Mutating a minibinder against PipB2

The target is the effector protein PipB2 from Salmonella enterica.

Target sequence: MLFMADCEGANFKGANLSGTSLGDSNFKNACLEDSIMCGATLDHANVSGATLIRADMSGATLQGATIMAADMEGAILTRANLQKASFISTNLGEADLSEANFKKYQF

Starting binder sequence: SNLSPLEQLERRRDSWFYRHNGALGLADTLQEQIDERKAKVKPDDVEELAIIKAAEEQLAAVLRGAEDLKRRFIPANAEVMAARAAQ

The two are predicted to dock like this:
Amino acid sequence: MLFMADCEGANFKGANLSGTSLGDSNFKNACLEDSIMCGATLDHANVSGATLIRADMSGATLQGATIMAADMEGAILTRANLQKASFISTNLGEADLSEANFKKYQF
Amino acid sequence: SNLSPLEQLERRRDSWFYRHNGALGLADTLQEQIDERKAKVKPDDVEELAIIKAAEEQLAAVLRGAEDLKRRFIPANAEVMAARAAQ
Repeated sequence: MLFMADCEGANFKGANLSGTSLGDSNFKNACLEDSIMCGATLDHANVSGATLIRADMSGATLQGATIMAADMEGAILTRANLQKASFISTNLGEADLSEANFKKYQF
Repeated sequence: SNLSPLEQLERRRDSWFYRHNGALGLADTLQEQIDERKAKVKPDDVEELAIIKAAEEQLAAVLRGAEDLKRRFIPANAEVMAARAAQ
């Protein structure tokens, strides 16, 4: 329900957004701390400057997402699709990137 | 369902292994993004040069974290090997 939404600076702390379509949405500087976004689609979303501390993004897709200067300390990104995502200046300390897809063959 | 003690050790060991691989994937991605920015940067673009320098520091931190995950994997694997030898 948030596809192409403008959520800049919004507070989603602890929110359950599992399976939600969030593609092309603006989450710049949003608070997504402790949120649950398992299997969510964030392809081409802008999450720059967002706080995603301990967010559960297991199996989410973030293909082509802009994730600059975000704080993803302790985030769970197991099996996430991160192809073409930008991570410059993002804190991924203690993040779980098990089986994340960064640069696989794309056809 | 409950995992056997050996299966619990194996899962913990495997967790460090997969997290380490993920960190290396991130490092490769960051290196590529740094290289792309370096290829386009003009020598007098002080702001872009600062971004690149910060990204290089980020990459170094990611690689240190990857090394820490490897250091956690090694003893976990030794525990699995010892437990298997005792069966």

All structures and binding effects here are predicted by computation, not measured.

Problem: Binder Gly22, in the first helix, grazes target Leu97 and Phe102, while Ala55, in the second, packs against target Ile88. Do Gly22Asn and Ala55Leu together strengthen or weaken the predicted complex?

Solution: They weaken it, and no reliable pose emerges. Either larger side chain could crowd the target, but this mutant cannot separate them.

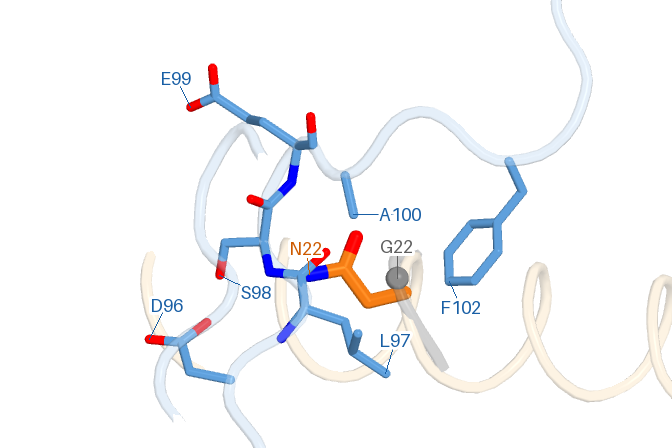
Gly22Asn overlaid on the parent's pose near target Leu97 and Phe102, with the old residue gray, the new orange and target residues blue. In every panel, a dashed line is a polar contact in that particular model; the text counts only contacts that most of the models share.

Problem: Binder Ala23, in the first helix, only brushes target Leu97. Is predicted binding better or worse with Ala23Ile?

Solution: Neither; it looks about equal, so the parent sequence stays. Isoleucine also just brushes Leu97, apparently adding little useful packing, and binder Tyr18 loses touch with target Glu99.

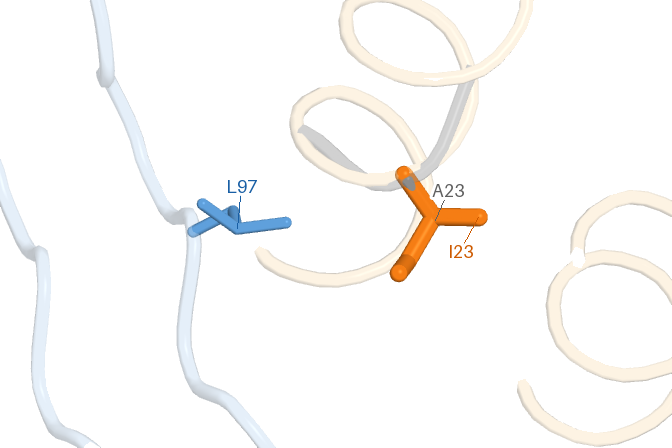
Ala23Ile beside target Leu97.

Problem: Binder Leu26, in the first helix, nestles against target Phe87, Leu92, Leu97 and Phe102. What happens to predicted affinity with Leu26Val?

Solution: It falls, and the pose becomes uncertain. Valine is still hydrophobic, but probably too short to fill this patch.

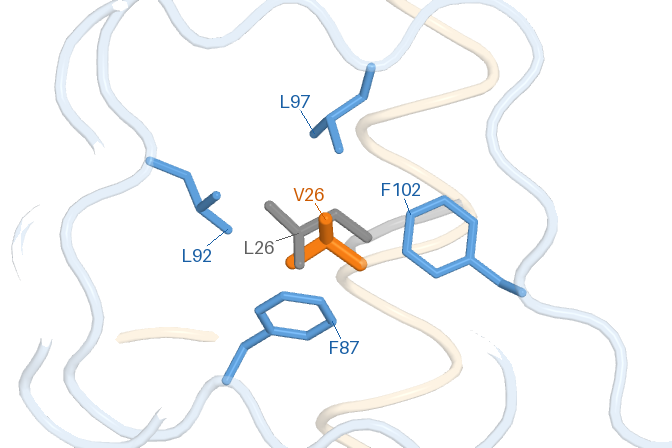
Leu26Val with target Phe87, Leu92, Leu97 and Phe102.

Problem: Binder Arg19, in the first helix, lies against target Asp96 and hydrogen-bonds through its backbone to target Ser98. In the model, does Arg19Glu tighten or loosen the complex?

Solution: It loosens it, leaving no dependable pose. A negative charge is likely unwelcome near the target's acidic Asp96 and Glu94.

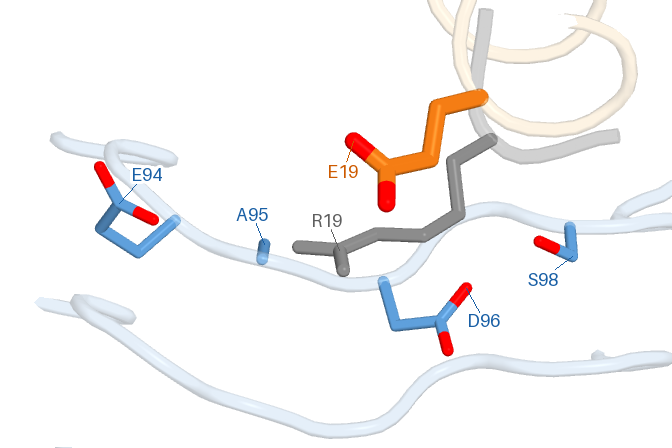
Arg19Glu with target Glu94, Asp96 and Ser98.

Problem: Binder Glu32, in the first helix, has no lasting contact with the target. True or false: Glu32Gln would outperform the parent sequence in predicted binding.

Solution: False, the two roughly tie, and the mutation is dropped. Glutamine merely grazes target Lys104, suggesting that the charge here matters little in this design.

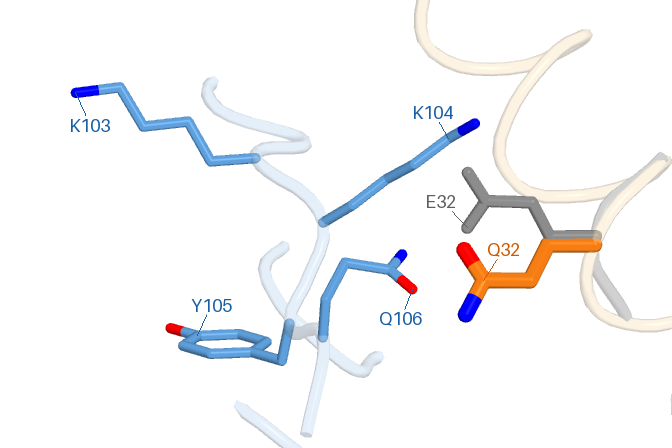
Glu32Gln near target Lys103 and Lys104.

Problem: Binder Gln58, in the second helix, hydrogen-bonds to the backbone of target Phe87, Ser89 and Thr90, and rests against Ser89. Does Gln58Thr strengthen or weaken the predicted complex?

Solution: It strengthens it, and this mutant becomes the parent sequence. Threonine keeps only the bond to Ser89. Binder Leu30 stops packing against target Phe87 and Ile88, as does binder Gln33 against Ile88. These losses do not explain the gain, though a shorter polar side chain may let the helix settle more comfortably.

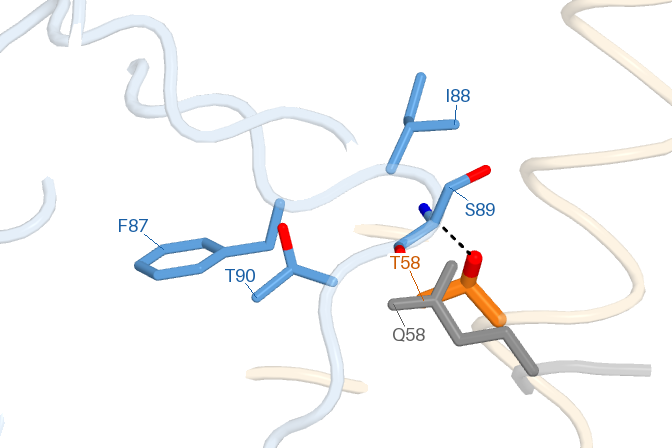
Gln58Thr with target Phe87, Ser89 and Thr90.

Problem: Binder Leu26 now contacts target Phe87, Leu97 and Phe102. Is predicted binding better or worse with Leu26Gln?

Solution: Much worse, with no trustworthy pose. Burying a polar amide against these hydrophobic residues is probably costly. Taken with valine, this suggests the position needs both reach and hydrophobicity.

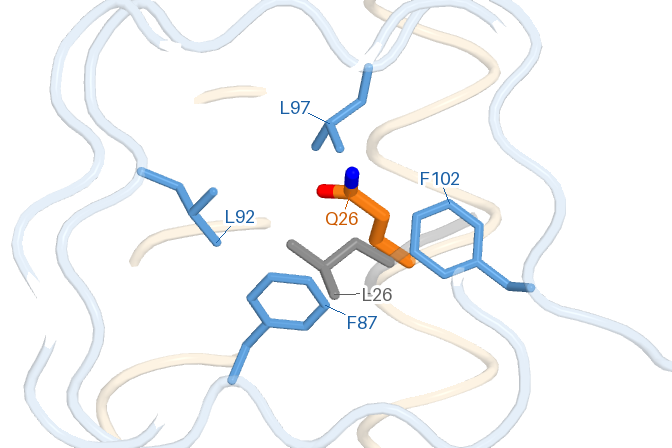
Leu26Gln overlaid on the parent's pose among target Phe87, Leu92, Leu97 and Phe102.

Problem: Binder Glu32 now forms a salt bridge with target Lys103, and binder Thr58 bonds to the backbone of target Ser89. What happens to predicted affinity with Glu32Arg and Thr58Ile?

Solution: It falls sharply, and the binder finds no convincing placement. Arginine could repel Lys103, and isoleucine lacks threonine's hydrogen-bonding hydroxyl. Either or both may be responsible.

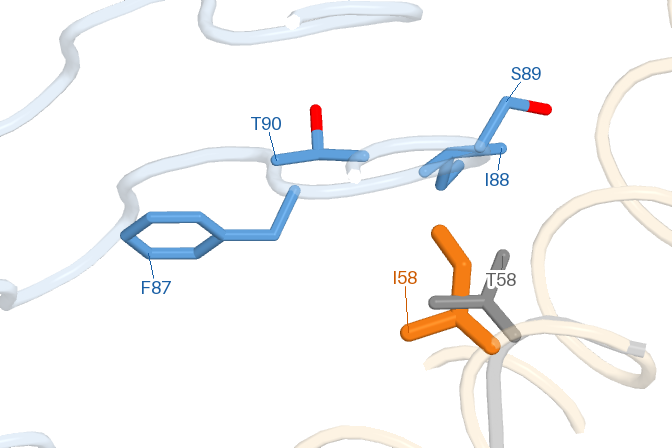
Thr58Ile overlaid on the parent's pose near target Ile88, Ser89 and Thr90.

Problem: Binder Ala55 still sits against target Ile88. In the model, does Ala55Ile alone tighten or loosen the complex?

Solution: It loosens it greatly, and the pose is unresolved. Alanine's methyl group probably already fills the available space, leaving no room for a branched side chain.

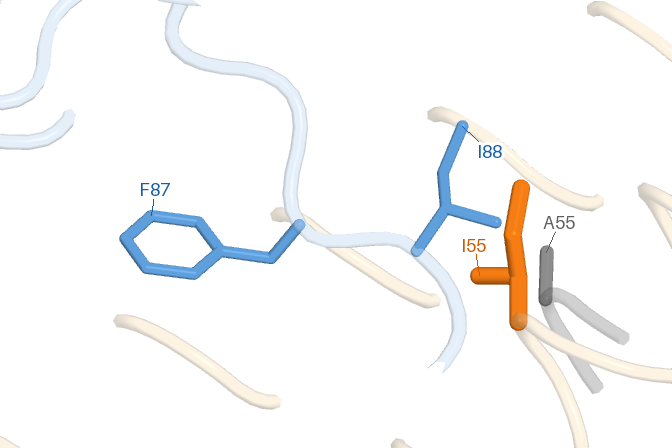
Ala55Ile beside target Phe87 and Ile88.

Problem: Binder Arg19 keeps its contacts with target Asp96 and Ser98 and now also bonds to the backbone of target Glu94. Binder Ala55 meets target Ile88. True or false: Arg19Gln with Ala55Leu would outperform the parent sequence in predicted binding.

Solution: False, it would underperform badly, with no reliable pose. Lost positive charge and added bulk both fit earlier results, but their shares are unknown.

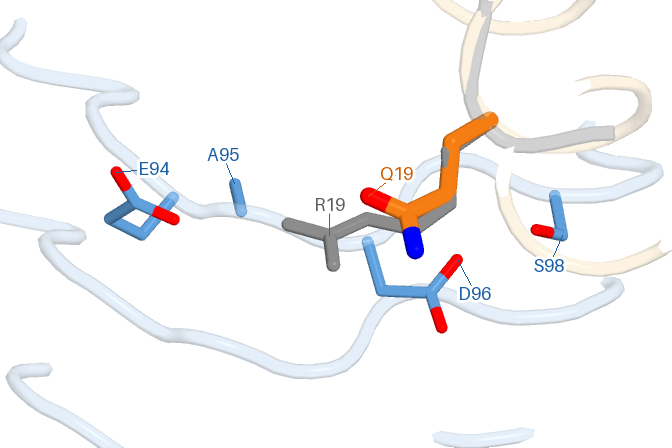
Arg19Gln with target Glu94, Asp96 and Ser98.

Problem: Binder Tyr18, in the first helix, leans on target Ser98, and binder Gly22 skims target Leu97 and Phe102. Do Tyr18Trp and Gly22Asn strengthen or weaken the predicted complex?

Solution: They weaken it severely, leaving the pose in doubt. Both add bulk where the helix approaches the target. Gly22Asn has now appeared in two poorer mutants, but never alone, so its role remains unproven.

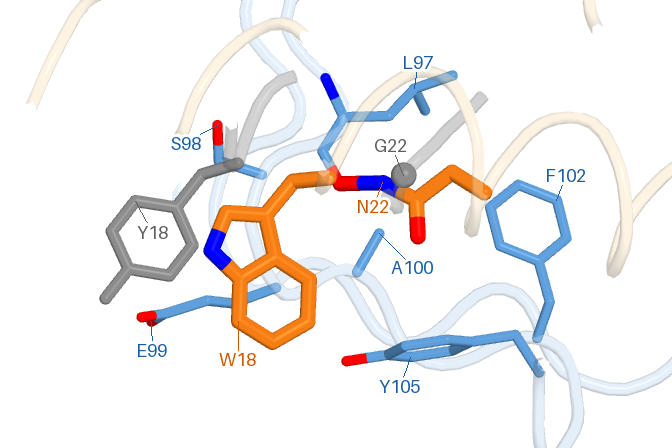
Tyr18Trp and Gly22Asn near target Leu97, Ser98 and Phe102.

Problem: Binder Thr29, in the first helix, packs against target Phe102. Is predicted binding better or worse with Thr29Ser?

Solution: Better, and the mutation is carried forward. Serine still meets Phe102, while the salt bridge from binder Glu32 to target Lys103 disappears. The contacts offer no clear explanation; shedding a methyl group may ease the fit against the ring.

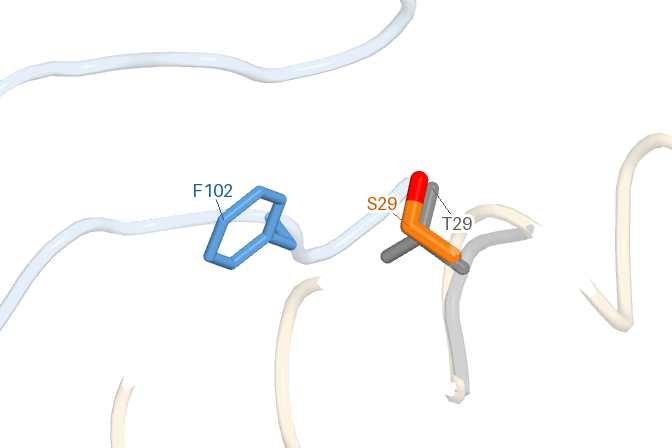
Thr29Ser against target Phe102.

Problem: Binder Tyr18 still rests on target Ser98. What happens to predicted affinity with Tyr18Ile?

Solution: It falls. Isoleucine also packs against Ser98, so the contacts alone do not say why. Tyrosine's flat ring may cover this polar surface better.

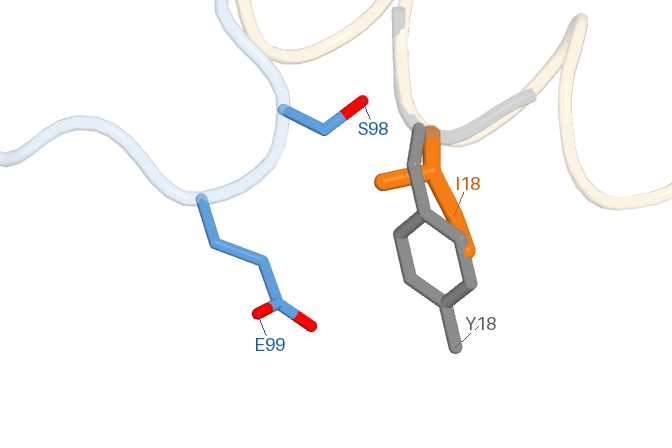
Tyr18Ile beside target Ser98 and Glu99.

Problem: Binder Leu30, in the first helix, lightly touches target Ile88, while Met81, in the second, makes no steady target contact. In the model, do Leu30Met and Met81Glu tighten or loosen the complex?

Solution: They tighten it, and both join the parent sequence. Met30 grazes target Phe87, and Glu81 stays out of contact. Such small changes do not explain the gain, and neither mutation can take the credit.

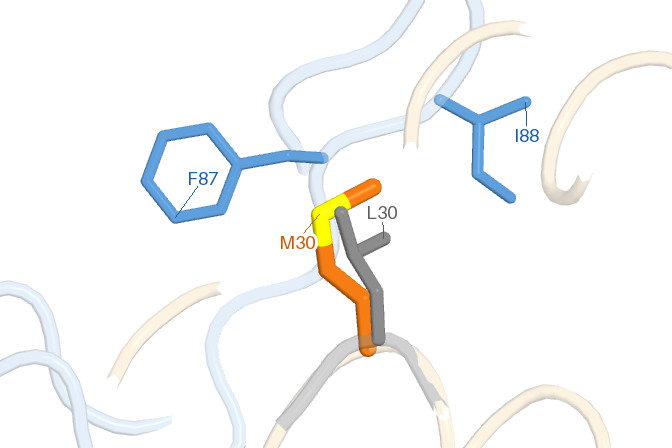
Leu30Met near target Phe87 and Ile88.

Problem: Binder Ser29 meets target Phe102, and Gln33, a helical turn along, hydrogen-bonds to the backbone of target Ala85. True or false: Ser29Thr with Gln33Arg would outperform the parent sequence in predicted binding.

Solution: False, it would fall far short. Thr29 keeps the Phe102 contact and binder Met30 gains packing against target Phe87, but Arg33 loses the backbone bond and brings positive charge close to target Lys84. Repulsion is a plausible cause, though undoing the favorable Thr29Ser may contribute.

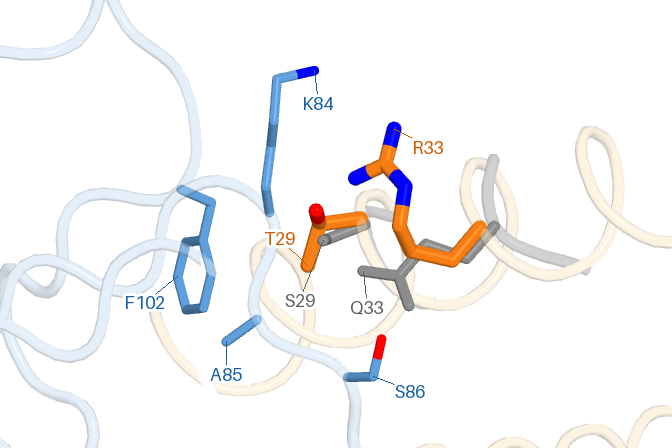
Gln33Arg and Ser29Thr with target Lys84, Ala85 and Phe102.

Problem: Binder Ala23 brushes target Leu97, and Leu69, in the second helix, has no stable target contact. Do Ala23Met and Leu69Tyr strengthen or weaken the predicted complex?

Solution: They strengthen it, and both enter the parent sequence. Met23 only grazes target Leu92 and Leu97. Tyr69 packs against target Glu94 and hydrogen-bonds to the backbone of Glu94 and Ala95. Binder Arg19 trades its hydrogen bond and salt bridge with Glu94 for a salt bridge with target Asp96. Tyrosine looks the likelier contributor, but this pair cannot establish that.

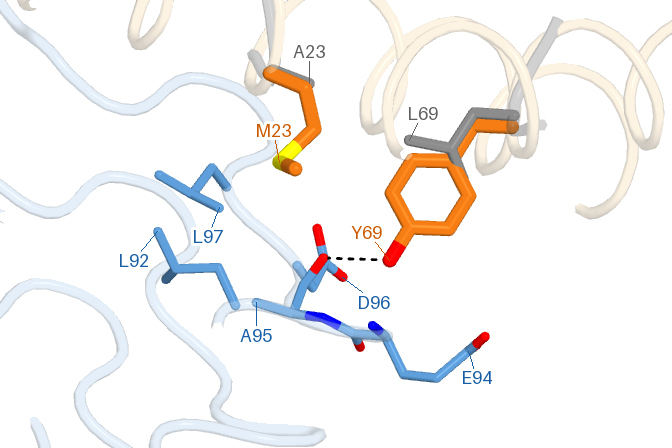
Leu69Tyr and Ala23Met with target Leu92, Glu94, Ala95 and Leu97.

Problem: Binder Tyr69 engages target Glu94 and Ala95. Is predicted binding better or worse with Tyr69Val?

Solution: Worse, so tyrosine stays. Valine makes no steady contact. Binder Arg19 gives up its salt bridge with target Asp96 and returns to the Glu94 backbone. Binder Asp68 no longer sits near the like charge of Glu94, but that evidently does not compensate. Tyrosine's reach and hydroxyl, which both leucine and valine lack, probably matter here.

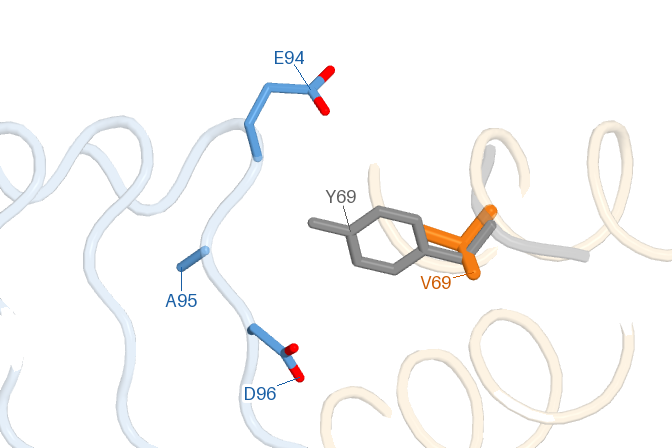
Tyr69Val near target Glu94, Ala95 and Asp96.

The best design carries Ala23Met, Thr29Ser, Leu30Met, Gln58Thr, Leu69Tyr and Met81Glu. It has a confidently modelled interface and is predicted to bind far better than the starting binder.

Final binder sequence: SNLSPLEQLERRRDSWFYRHNGMLGLADSMQEQIDERKAKVKPDDVEELAIIKAAEETLAAVLRGAEDYKRRFIPANAEVEAARAAQ

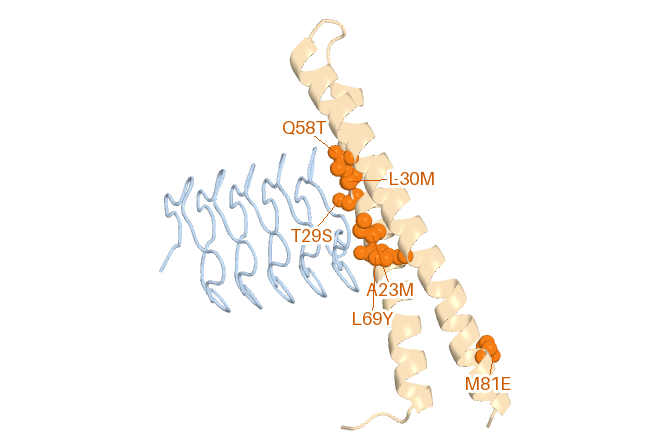
The final complex, with the target pale blue, the binder pale orange and the mutated side chains as orange spheres.

What does this target want? The predictions favor a binder that covers the hydrophobic loop residues Phe87, Leu97 and Phe102 of the target with leucine at binder position 26, rather than anything shorter or polar. Nearby, they favor small side chains: Ala55 against target Ile88, Ser29 against target Phe102 and, less certainly, Gly22.

Around this core, they favor polar groups that reach the target's backbone: binder Thr58 to Ser89, Tyr69 to Glu94 and Ala95, and probably Gln33 to Ala85. Binder Tyr18 is preferred over isoleucine against target Ser98. The target's acidic Asp96 and Glu94 pair with binder Arg19 and Arg72 respectively, although position 72 is untested.

The predictions argue against bulk at binder position 55, negative charge at position 19 and, more tentatively, positive charge facing target Lys84 or Lys103.